# Designing an antibody Fv against a flowering-plant ferredoxin

A site built mostly from loops poses a mixed chemical problem. On this ferredoxin from Mesangiospermae, glycines and alanines left backbone accessible among aromatic rings and charged side chains. A binder had to cover the nonpolar patches without leaving buried polar groups short of partners.

Target sequence: MTVYKVKKLIGPEGQEHELDAADDTYILDAAETAGVELPYSCRAGACYTCAGLTVSGTGNVDQSDGSFLDDSQMAEGYVLTCISYPRSDCIIHTHKEGDLY

Starting Fv: VH: EVQLQESGPSLVKPSQTLSLTCSVTGDSMSSGQWSWIRKFPGNKLEYMGYIAYRGRTYYHPSLKSRISITRDTSKNQHYLQLSSVTTEDTATYYCANLPKGYWGEGTLVTVSA VL: DIVLTQSPATLSVTPGDSVSLSCRASQSISKNLHWYQQKSHESPRLLIKYASTLMSGIPSRFSGSGSGTDFTLSINSVETEDFGMYFCQQLHGLPFTFGGGTKLEIK

The two are predicted to dock like this:
Amino acid sequence: MTVYKVKKLIGPEGQEHELDAADDTYILDAAETAGVELPYSCRAGACYTCAGLTVSGTGNVDQSDGSFLDDSQMAEGYVLTCISYPRSDCIIHTHKEGDLY
Amino acid sequence: EVQLQESGPSLVKPSQTLSLTCSVTGDSMSSGQWSWIRKFPGNKLEYMGYIAYRGRTYYHPSLKSRISITRDTSKNQHYLQLSSVTTEDTATYYCANLPKGYWGEGTLVTVSA
Amino acid sequence: DIVLTQSPATLSVTPGDSVSLSCRASQSISKNLHWYQQKSHESPRLLIKYASTLMSGIPSRFSGSGSGTDFTLSINSVETEDFGMYFCQQLHGLPFTFGGGTKLEIK
Repeated sequence: MTVYKVKKLIGPEGQEHELDAADDTYILDAAETAGVELPYSCRAGACYTCAGLTVSGTGNVDQSDGSFLDDSQMAEGYVLTCISYPRSDCIIHTHKEGDLY
Repeated sequence: EVQLQESGPSLVKPSQTLSLTCSVTGDSMSSGQWSWIRKFPGNKLEYMGYIAYRGRTYYHPSLKSRISITRDTSKNQHYLQLSSVTTEDTATYYCANLPKGYWGEGTLVTVSA
Repeated sequence: DIVLTQSPATLSVTPGDSVSLSCRASQSISKNLHWYQQKSHESPRLLIKYASTLMSGIPSRFSGSGSGTDFTLSINSVETEDFGMYFCQQLHGLPFTFGGGTKLEIK
């Protein structure tokens, strides 16, 4: 088990948080454990509600547990935090559902 | 082209375990959620549960004591087991990847003495 | 469980008519409502995801609209191949659920 830093969770009004996330824990779950409230609905990777955008285009996450995102969206750096495991330290802009409609 | 195909017995006796296999063919299905859904006589669809690529499962609460969904990623297969069946479990069973919209052809399983 | 109520149960039309099918959710599901077609002896076919996104290969005469609790599937100028069952499905919350269906049949 490797613990990574989600160095910045950056909300829509610039709200910043830092938290630890183990590589076997979904980022949304780690945020909840740290008391950081993020949007979600299905928690199964079947909707865009929990979407975030990683800094630098593509995130170092594993979201292979079933993704509603297509390859193009993932290549742009979009992640579904409810089913994404961290694979590096990362910076994520949250509340990105609206970009994906 | 991705194809899903259910296989297993079409007739199961009450109190036995229903066991089905979903085989995925085509390319690049290395990820996703793999669901089982059943369609009862009368066209009612019921979501049964899923297994995700890394092994996380979800089971419908009404089935949780009787259902097991497993997978073998090296064979591109996932499996449904439903124990202690009754005639009320008679349905057409589908495997699916719901976010992608992929469904198998379905297999009718009749539970009868 | 989130209940999806489809209406009407049966819709009888002549090819060339334009029709609308309704799906109502028992609570807000945002736009996480999906539409399927199922013809006799076939598996379900995903037409529209996320309320309004037309799937690749689906004819443009199909469209979807709605958000929250009220959703509509529209078929502009029904063709003979369109007759069959239509189901809505939500992927907003587990357990995922389906509507009871609307049968589209020839008048």

All structures and mutational effects described here came from computation, not experiment. Numbering runs sequentially along each chain rather than by an antibody scheme. Binder residues carry the label VH or VL, and unlabeled residues belong to ferredoxin.

In the starting model, VH CDR-H1 and CDR-H2 met the target around Ser64 and Asp65, while CDR-H3 and the VL loops gathered around Ala46 and Phe68. Each round mutated the incumbent, the best design so far.

## Round 1: VH P99F

When VH P99F was introduced, the predicted verdict for binding was improvement. In CDR-H3, VH Pro99 had touched Ala46 and Phe68. Phenylalanine kept both and reached Gly45, Gly66 and Ser67, while VL Leu94 gained contact with Ala44. Broader coverage may have helped, as may release from proline's backbone constraint. This variant became the incumbent.

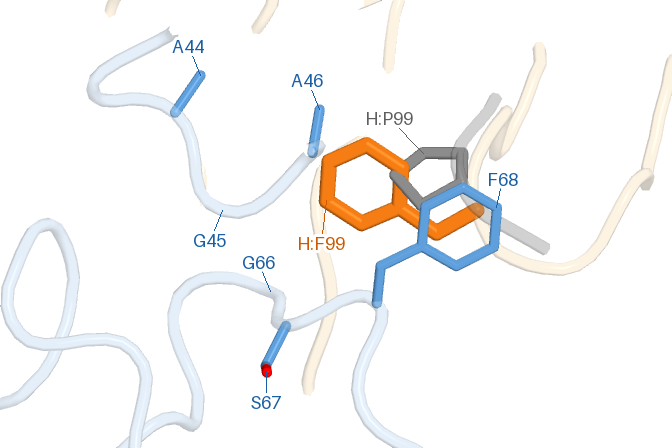
VH P99F is shown near Gly45, Ala46 and Phe68, with the old side chain gray, the new one orange and target residues blue. These views use one predicted model apiece and draw its polar contacts as dashes; some don't hold up in repeat predictions, and the text doesn't count them.

## Round 2: VH Y53W

The next mutation modeled was VH Y53W, and it appeared to impair binding. Either ring at this CDR-H2 position lay against Ser64, so the larger indole found no new partner. VL Ser30 even gained a hydrogen bond to Tyr101, leaving the loss unexplained by contacts. VH Tyr53 stayed.

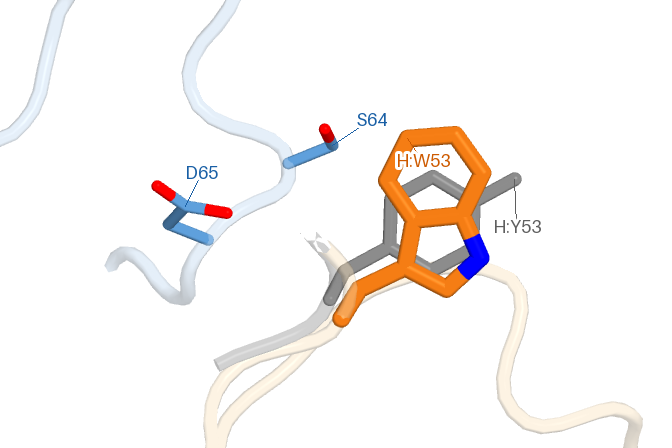
VH Y53W is shown beside Ser64 and Asp65.

## Round 3: VL L91I and VL F96L

In terms of predicted binding, VL L91I with VL F96L was a large step backward. In CDR-L3, VL Ile91 kept leucine's contact with Ala46 but traded Phe68 for Cys47. VL Phe96 had also covered Ala46, whereas the smaller leucine made no lasting contact, and VL Lys31 lost Tyr101. Thinner packing was a plausible cause, though neither mutation was isolated. Both were dropped.

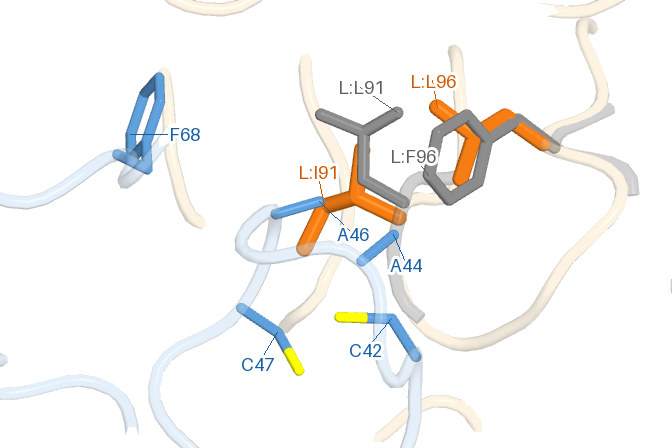
VL L91I and VL F96L are shown around Ala46, Cys47 and Phe68.

## Round 4: VH Y53W and VL K31R

Following VH Y53W and VL K31R, the Fv was predicted to bind more weakly. VH Trp53 again rested on Ser64, and VL Arg31 in CDR-L1 met Tyr101 as lysine had. Nearby, VH Arg54 lost its hydrogen bond to Ser64. The conservative arginine swap evidently did not rescue the tryptophan, and neither was kept.

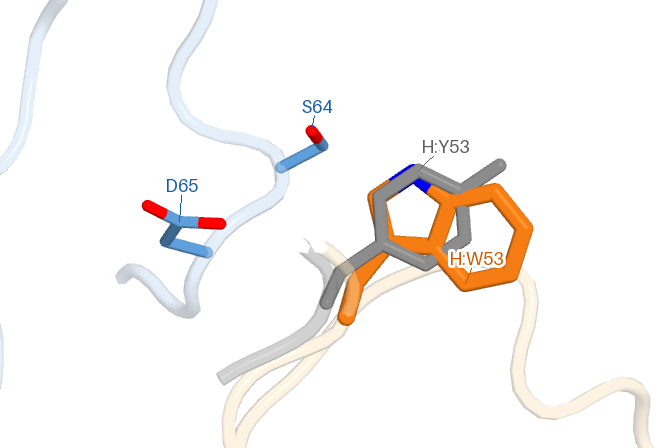
VH Y53W is shown with Ser64 and Asp65.

## Round 5: VH G32Q and VH Y53N

Once the Fv acquired VH G32Q and VH Y53N, the modeled complex was much less stable. VH Gly32 in CDR-H1 had formed a backbone-to-backbone hydrogen bond with Ser64, which VH Tyr53 also covered. Both replacements only grazed this loop. Glutamine may have hindered close approach, or asparagine may have been too small to replace the ring. The incumbent stood.

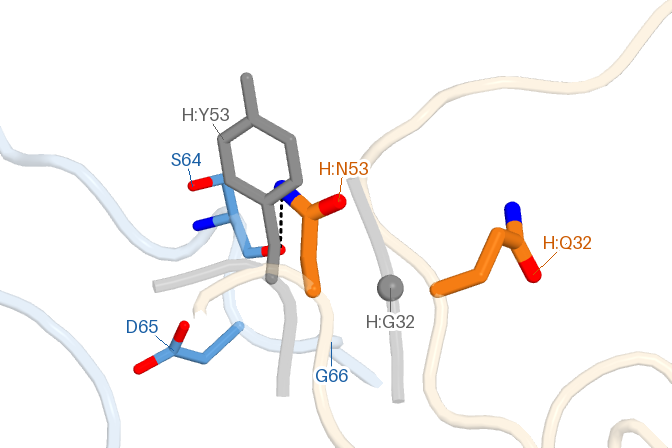
VH G32Q and VH Y53N are shown near Ser64, Asp65 and Gly66.

## Round 6: VH Y50L and VL Y50W

With VH Y50L and VL Y50W introduced, the computed verdict was severe impairment. VH Tyr50 in CDR-H2 had covered Ala44. VL Tyr50 in CDR-L2 had hydrogen-bonded to the Ala46 backbone and touched Cys47, Tyr48 and Phe68. The variant could not be placed reliably on the target, so no new contacts could be read. It was discarded.

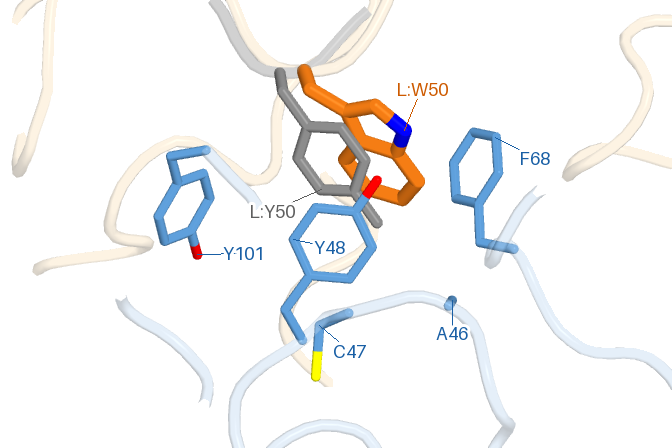
VL Y50W is laid onto the earlier design's pose near Ala46, Cys47, Tyr48 and Phe68.

## Round 7: VH F99S

Modeling VH F99S appeared to leave binding essentially unaffected. Of phenylalanine's partners, serine retained only Phe68, and VL Tyr50 lost its own contact with that ring. However, VH Leu98 now reached Phe68, and VL Asn32 hydrogen-bonded to Tyr101. These gains may have compensated, suggesting that an aromatic ring was not essential here. The incumbent kept VH Phe99.

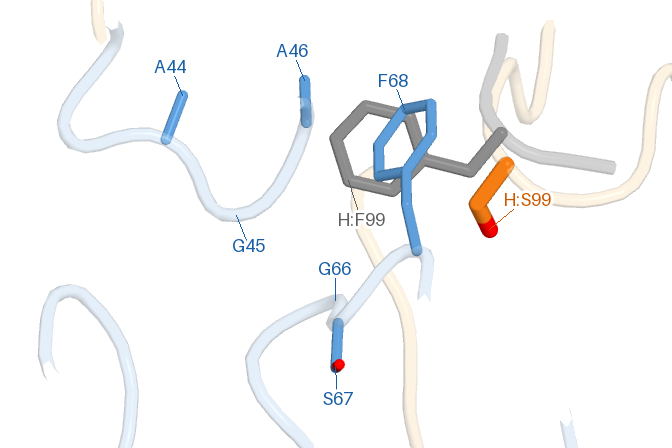
VH F99S is shown near Gly45, Ala46, Gly66 and Phe68.

## Round 8: VL K49Y

For predicted binding, VL K49Y was neither a gain nor a loss. This framework position touched Phe68 with either side chain. VH Arg56 gained hydrogen bonds to Tyr85 and the Asp24 backbone, but VL Lys31 lost Tyr101 and VL Leu91 lost Phe68. The shifts perhaps canceled, and lysine stayed.

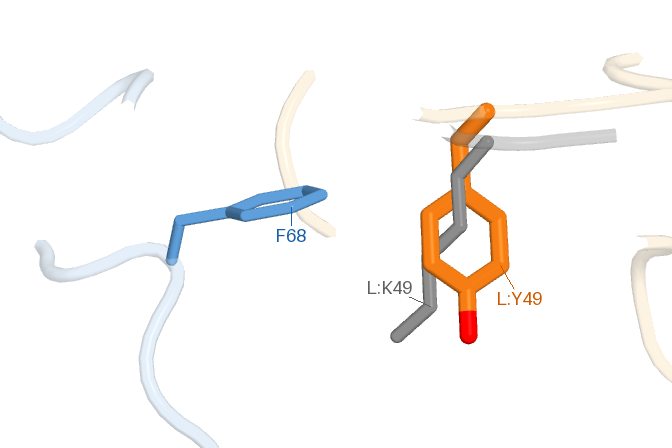
VL K49Y is shown beside Phe68.

## Round 9: VH G32D and VL L91I

After VH G32D and VL L91I, weaker binding was expected. VH Asp32 preserved glycine's backbone hydrogen bond to Ser64, while VL Ile91 again exchanged Phe68 for Cys47. Either that exchange or a new negative charge facing an acidic loop could have been costly. Neither mutation was carried forward.

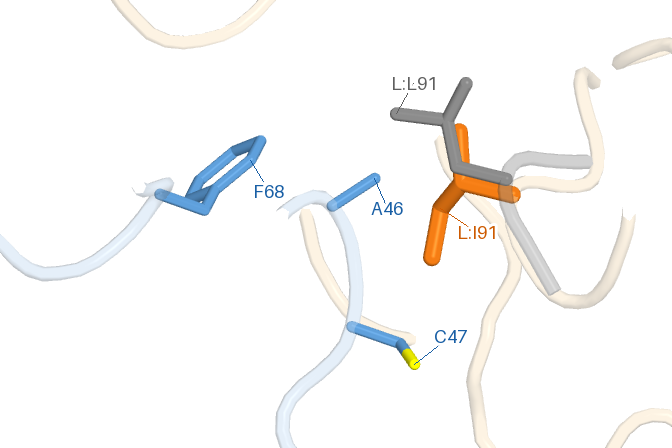
VL L91I is shown near Ala46, Cys47 and Phe68.

## Round 10: VL N32M

Given VL N32M, the complex was predicted to be far less stable. In the incumbent, VL Asn32 of CDR-L1 only brushed Cys47 and Tyr101, yet with methionine no dependable binding arrangement emerged. The longer nonpolar chain may have lacked room, although those faint contacts could not establish why. Asparagine remained.

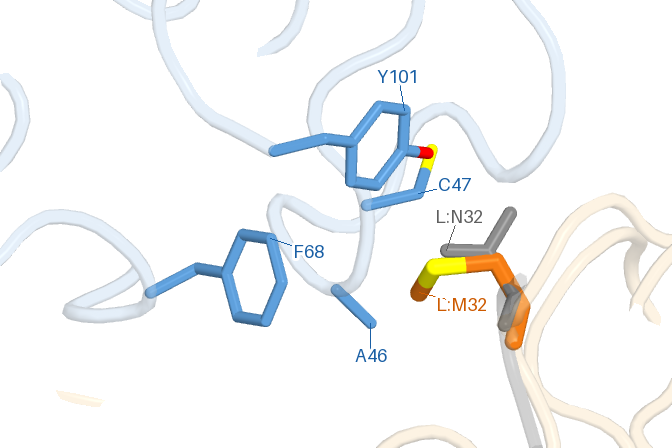
VL N32M is shown near Ala46, Cys47 and Tyr101.

## Round 11: VL Y50L

When VL Y50L was introduced, the predicted verdict was improvement. Leucine gave up tyrosine's hydrogen bond to the Ala46 backbone and its contact with Cys47, but kept Tyr48 and Phe68. The contacts alone did not explain the gain; a compact hydrophobic group may have fitted those rings better. This variant became the incumbent.

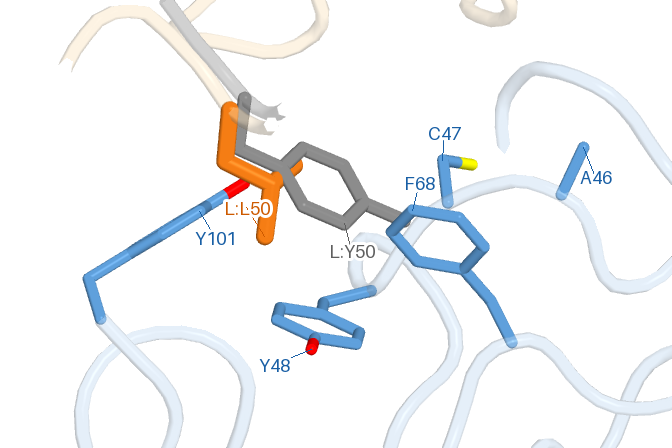
VL Y50L is shown near Ala46, Cys47, Tyr48 and Phe68.

## Round 12: VH R54Y and VL G93W

The pair modeled next, VH R54Y and VL G93W, appeared to impair binding greatly. VH Arg54 in CDR-H2 had formed a salt bridge with Asp62, hydrogen-bonded to Ser64 and Asp65, and rested against Tyr85. VL Gly93 in CDR-L3 had just skimmed Cys42. The variant had no trustworthy placement and was rejected. Lost polar contacts or crowding by tryptophan could have been responsible.

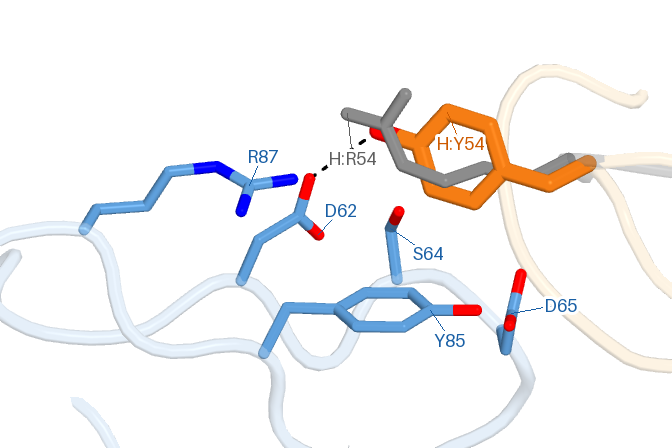
VH R54Y is shown among Asp62, Ser64, Asp65, Tyr85 and Arg87.

## Round 13: VH F99I and VL L91S

In terms of predicted binding, VH F99I with VL L91S improved on the incumbent. VH Ile99 lost Gly45 but retained Ala46, Gly66, Ser67 and Phe68. VL Ser91 kept leucine's contact with Ala46 and added a hydrogen bond to its backbone, and VH Tyr53 gained a backbone hydrogen bond to Asp65. Smaller side chains may have let polar groups pair more readily, but the credit could not be divided. Both mutations entered the incumbent.

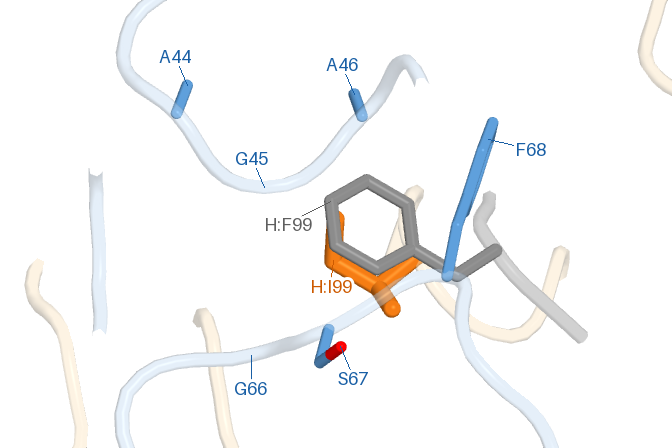
VH F99I is shown near Ala46, Gly66, Ser67 and Phe68.

## Round 14: VH I99Y and VL N32S

Following VH I99Y and VL N32S, the Fv was predicted to bind much more weakly. VH Tyr99 kept isoleucine's partners, added Ala44 and Gly45, and hydrogen-bonded to the Ala44 backbone. VL Ser32, like asparagine, made only glancing contacts. The richer contacts did not account for the loss, and both mutations were dropped.

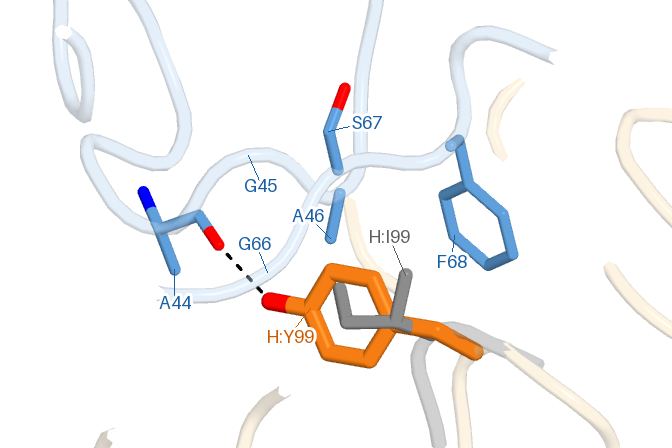
VH I99Y is shown near Ala44, Gly45, Ala46 and Phe68.

## Round 15: VH S31Y and VH R54Q

With VH S31Y and VH R54Q, the modeled complex was about as stable as before. VH Tyr31 in CDR-H1 touched Ser64 as serine had. VH Gln54 replaced the Asp62 salt bridge with a hydrogen bond and kept Ser64, Asp65 and Tyr85. It also removed a positive charge near Arg87, which may have offset the lost attraction. The incumbent was retained.

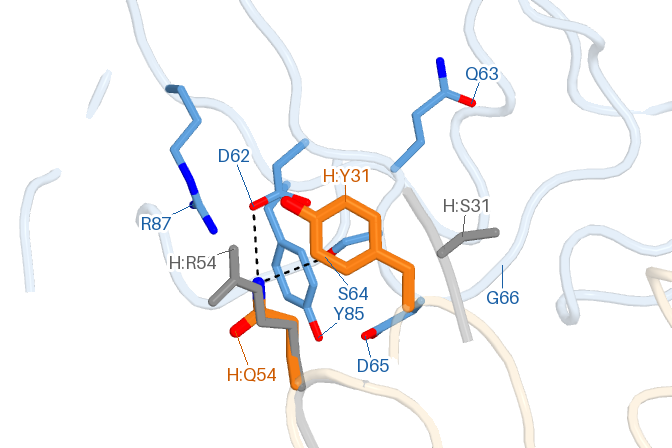
VH R54Q and VH S31Y are shown near Asp62, Ser64, Asp65 and Arg87.

## Round 16: VL K49W

When VL K49W was introduced, the computed verdict was impairment. VL Lys49 now only grazed Tyr48 and Phe68, whereas tryptophan lay against Phe68. The firmer contact did not explain the decline, though indole bulk or the loss of positive charge near an acidic protein might. Lysine stayed.

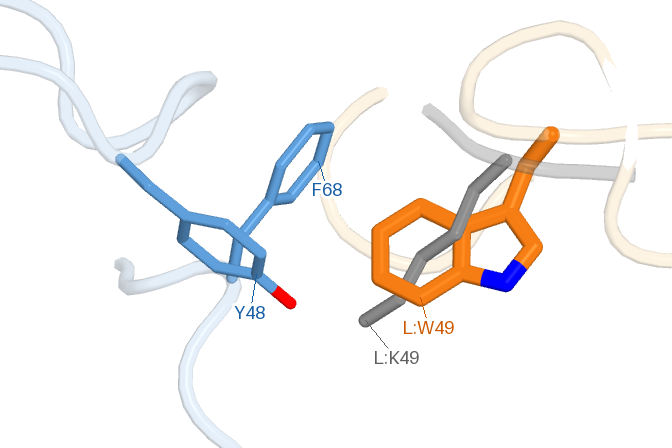
VL K49W is shown beside Tyr48 and Phe68.

## The final design and its interface

The best design came from round 13 and differed from the start by VH P99I, VL Y50L and VL L91S. It was predicted to bind far better than the starting Fv, with moderate confidence in the modeled interface.

Final Fv: VH: EVQLQESGPSLVKPSQTLSLTCSVTGDSMSSGQWSWIRKFPGNKLEYMGYIAYRGRTYYHPSLKSRISITRDTSKNQHYLQLSSVTTEDTATYYCANLIKGYWGEGTLVTVSA VL: DIVLTQSPATLSVTPGDSVSLSCRASQSISKNLHWYQQKSHESPRLLIKLASTLMSGIPSRFSGSGSGTDFTLSINSVETEDFGMYFCQQSHGLPFTFGGGTKLEIK

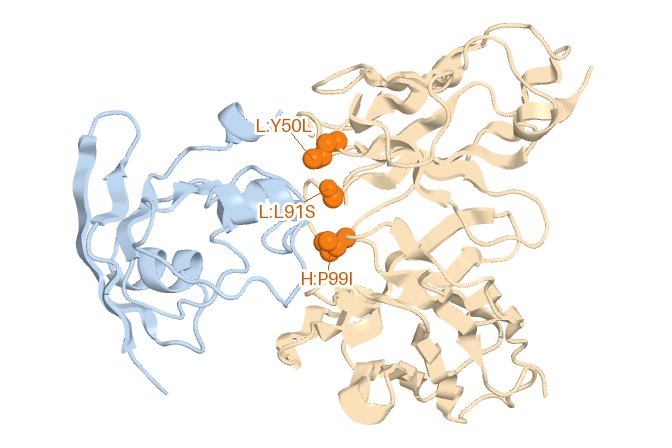
The final complex is shown with ferredoxin pale blue, the Fv pale orange and side chains that differ from the start as orange spheres.

Around Ala46, Tyr48 and Phe68, the predictions favored moderate-sized hydrophobic side chains, VL Leu50 and VH Ile99, alongside a small polar VL Ser91 that bonded to target backbone. VH position 99 was fairly tolerant, having also accepted phenylalanine and serine. VL Phe96 completed the cover over Ala46, while VH Gln33 and VL His92 hydrogen-bonded to the same loop.

Along Asp62, Ser64 and Asp65, the models favored keeping VH Gly32 for close backbone approach, VH Tyr53 for packing, and a long hydrogen-bonding side chain at VH position 54, where a salt bridge appeared dispensable.

The predictions argued against tryptophan at VH 53 or VL 49 and, strongly, against methionine at VL 32. Isoleucine at VL 91, replacements for VH Gly32, and the other large aromatics in unfavorable pairs were suspect but never isolated. Overall, the models favored fit and paired backbone groups over added bulk.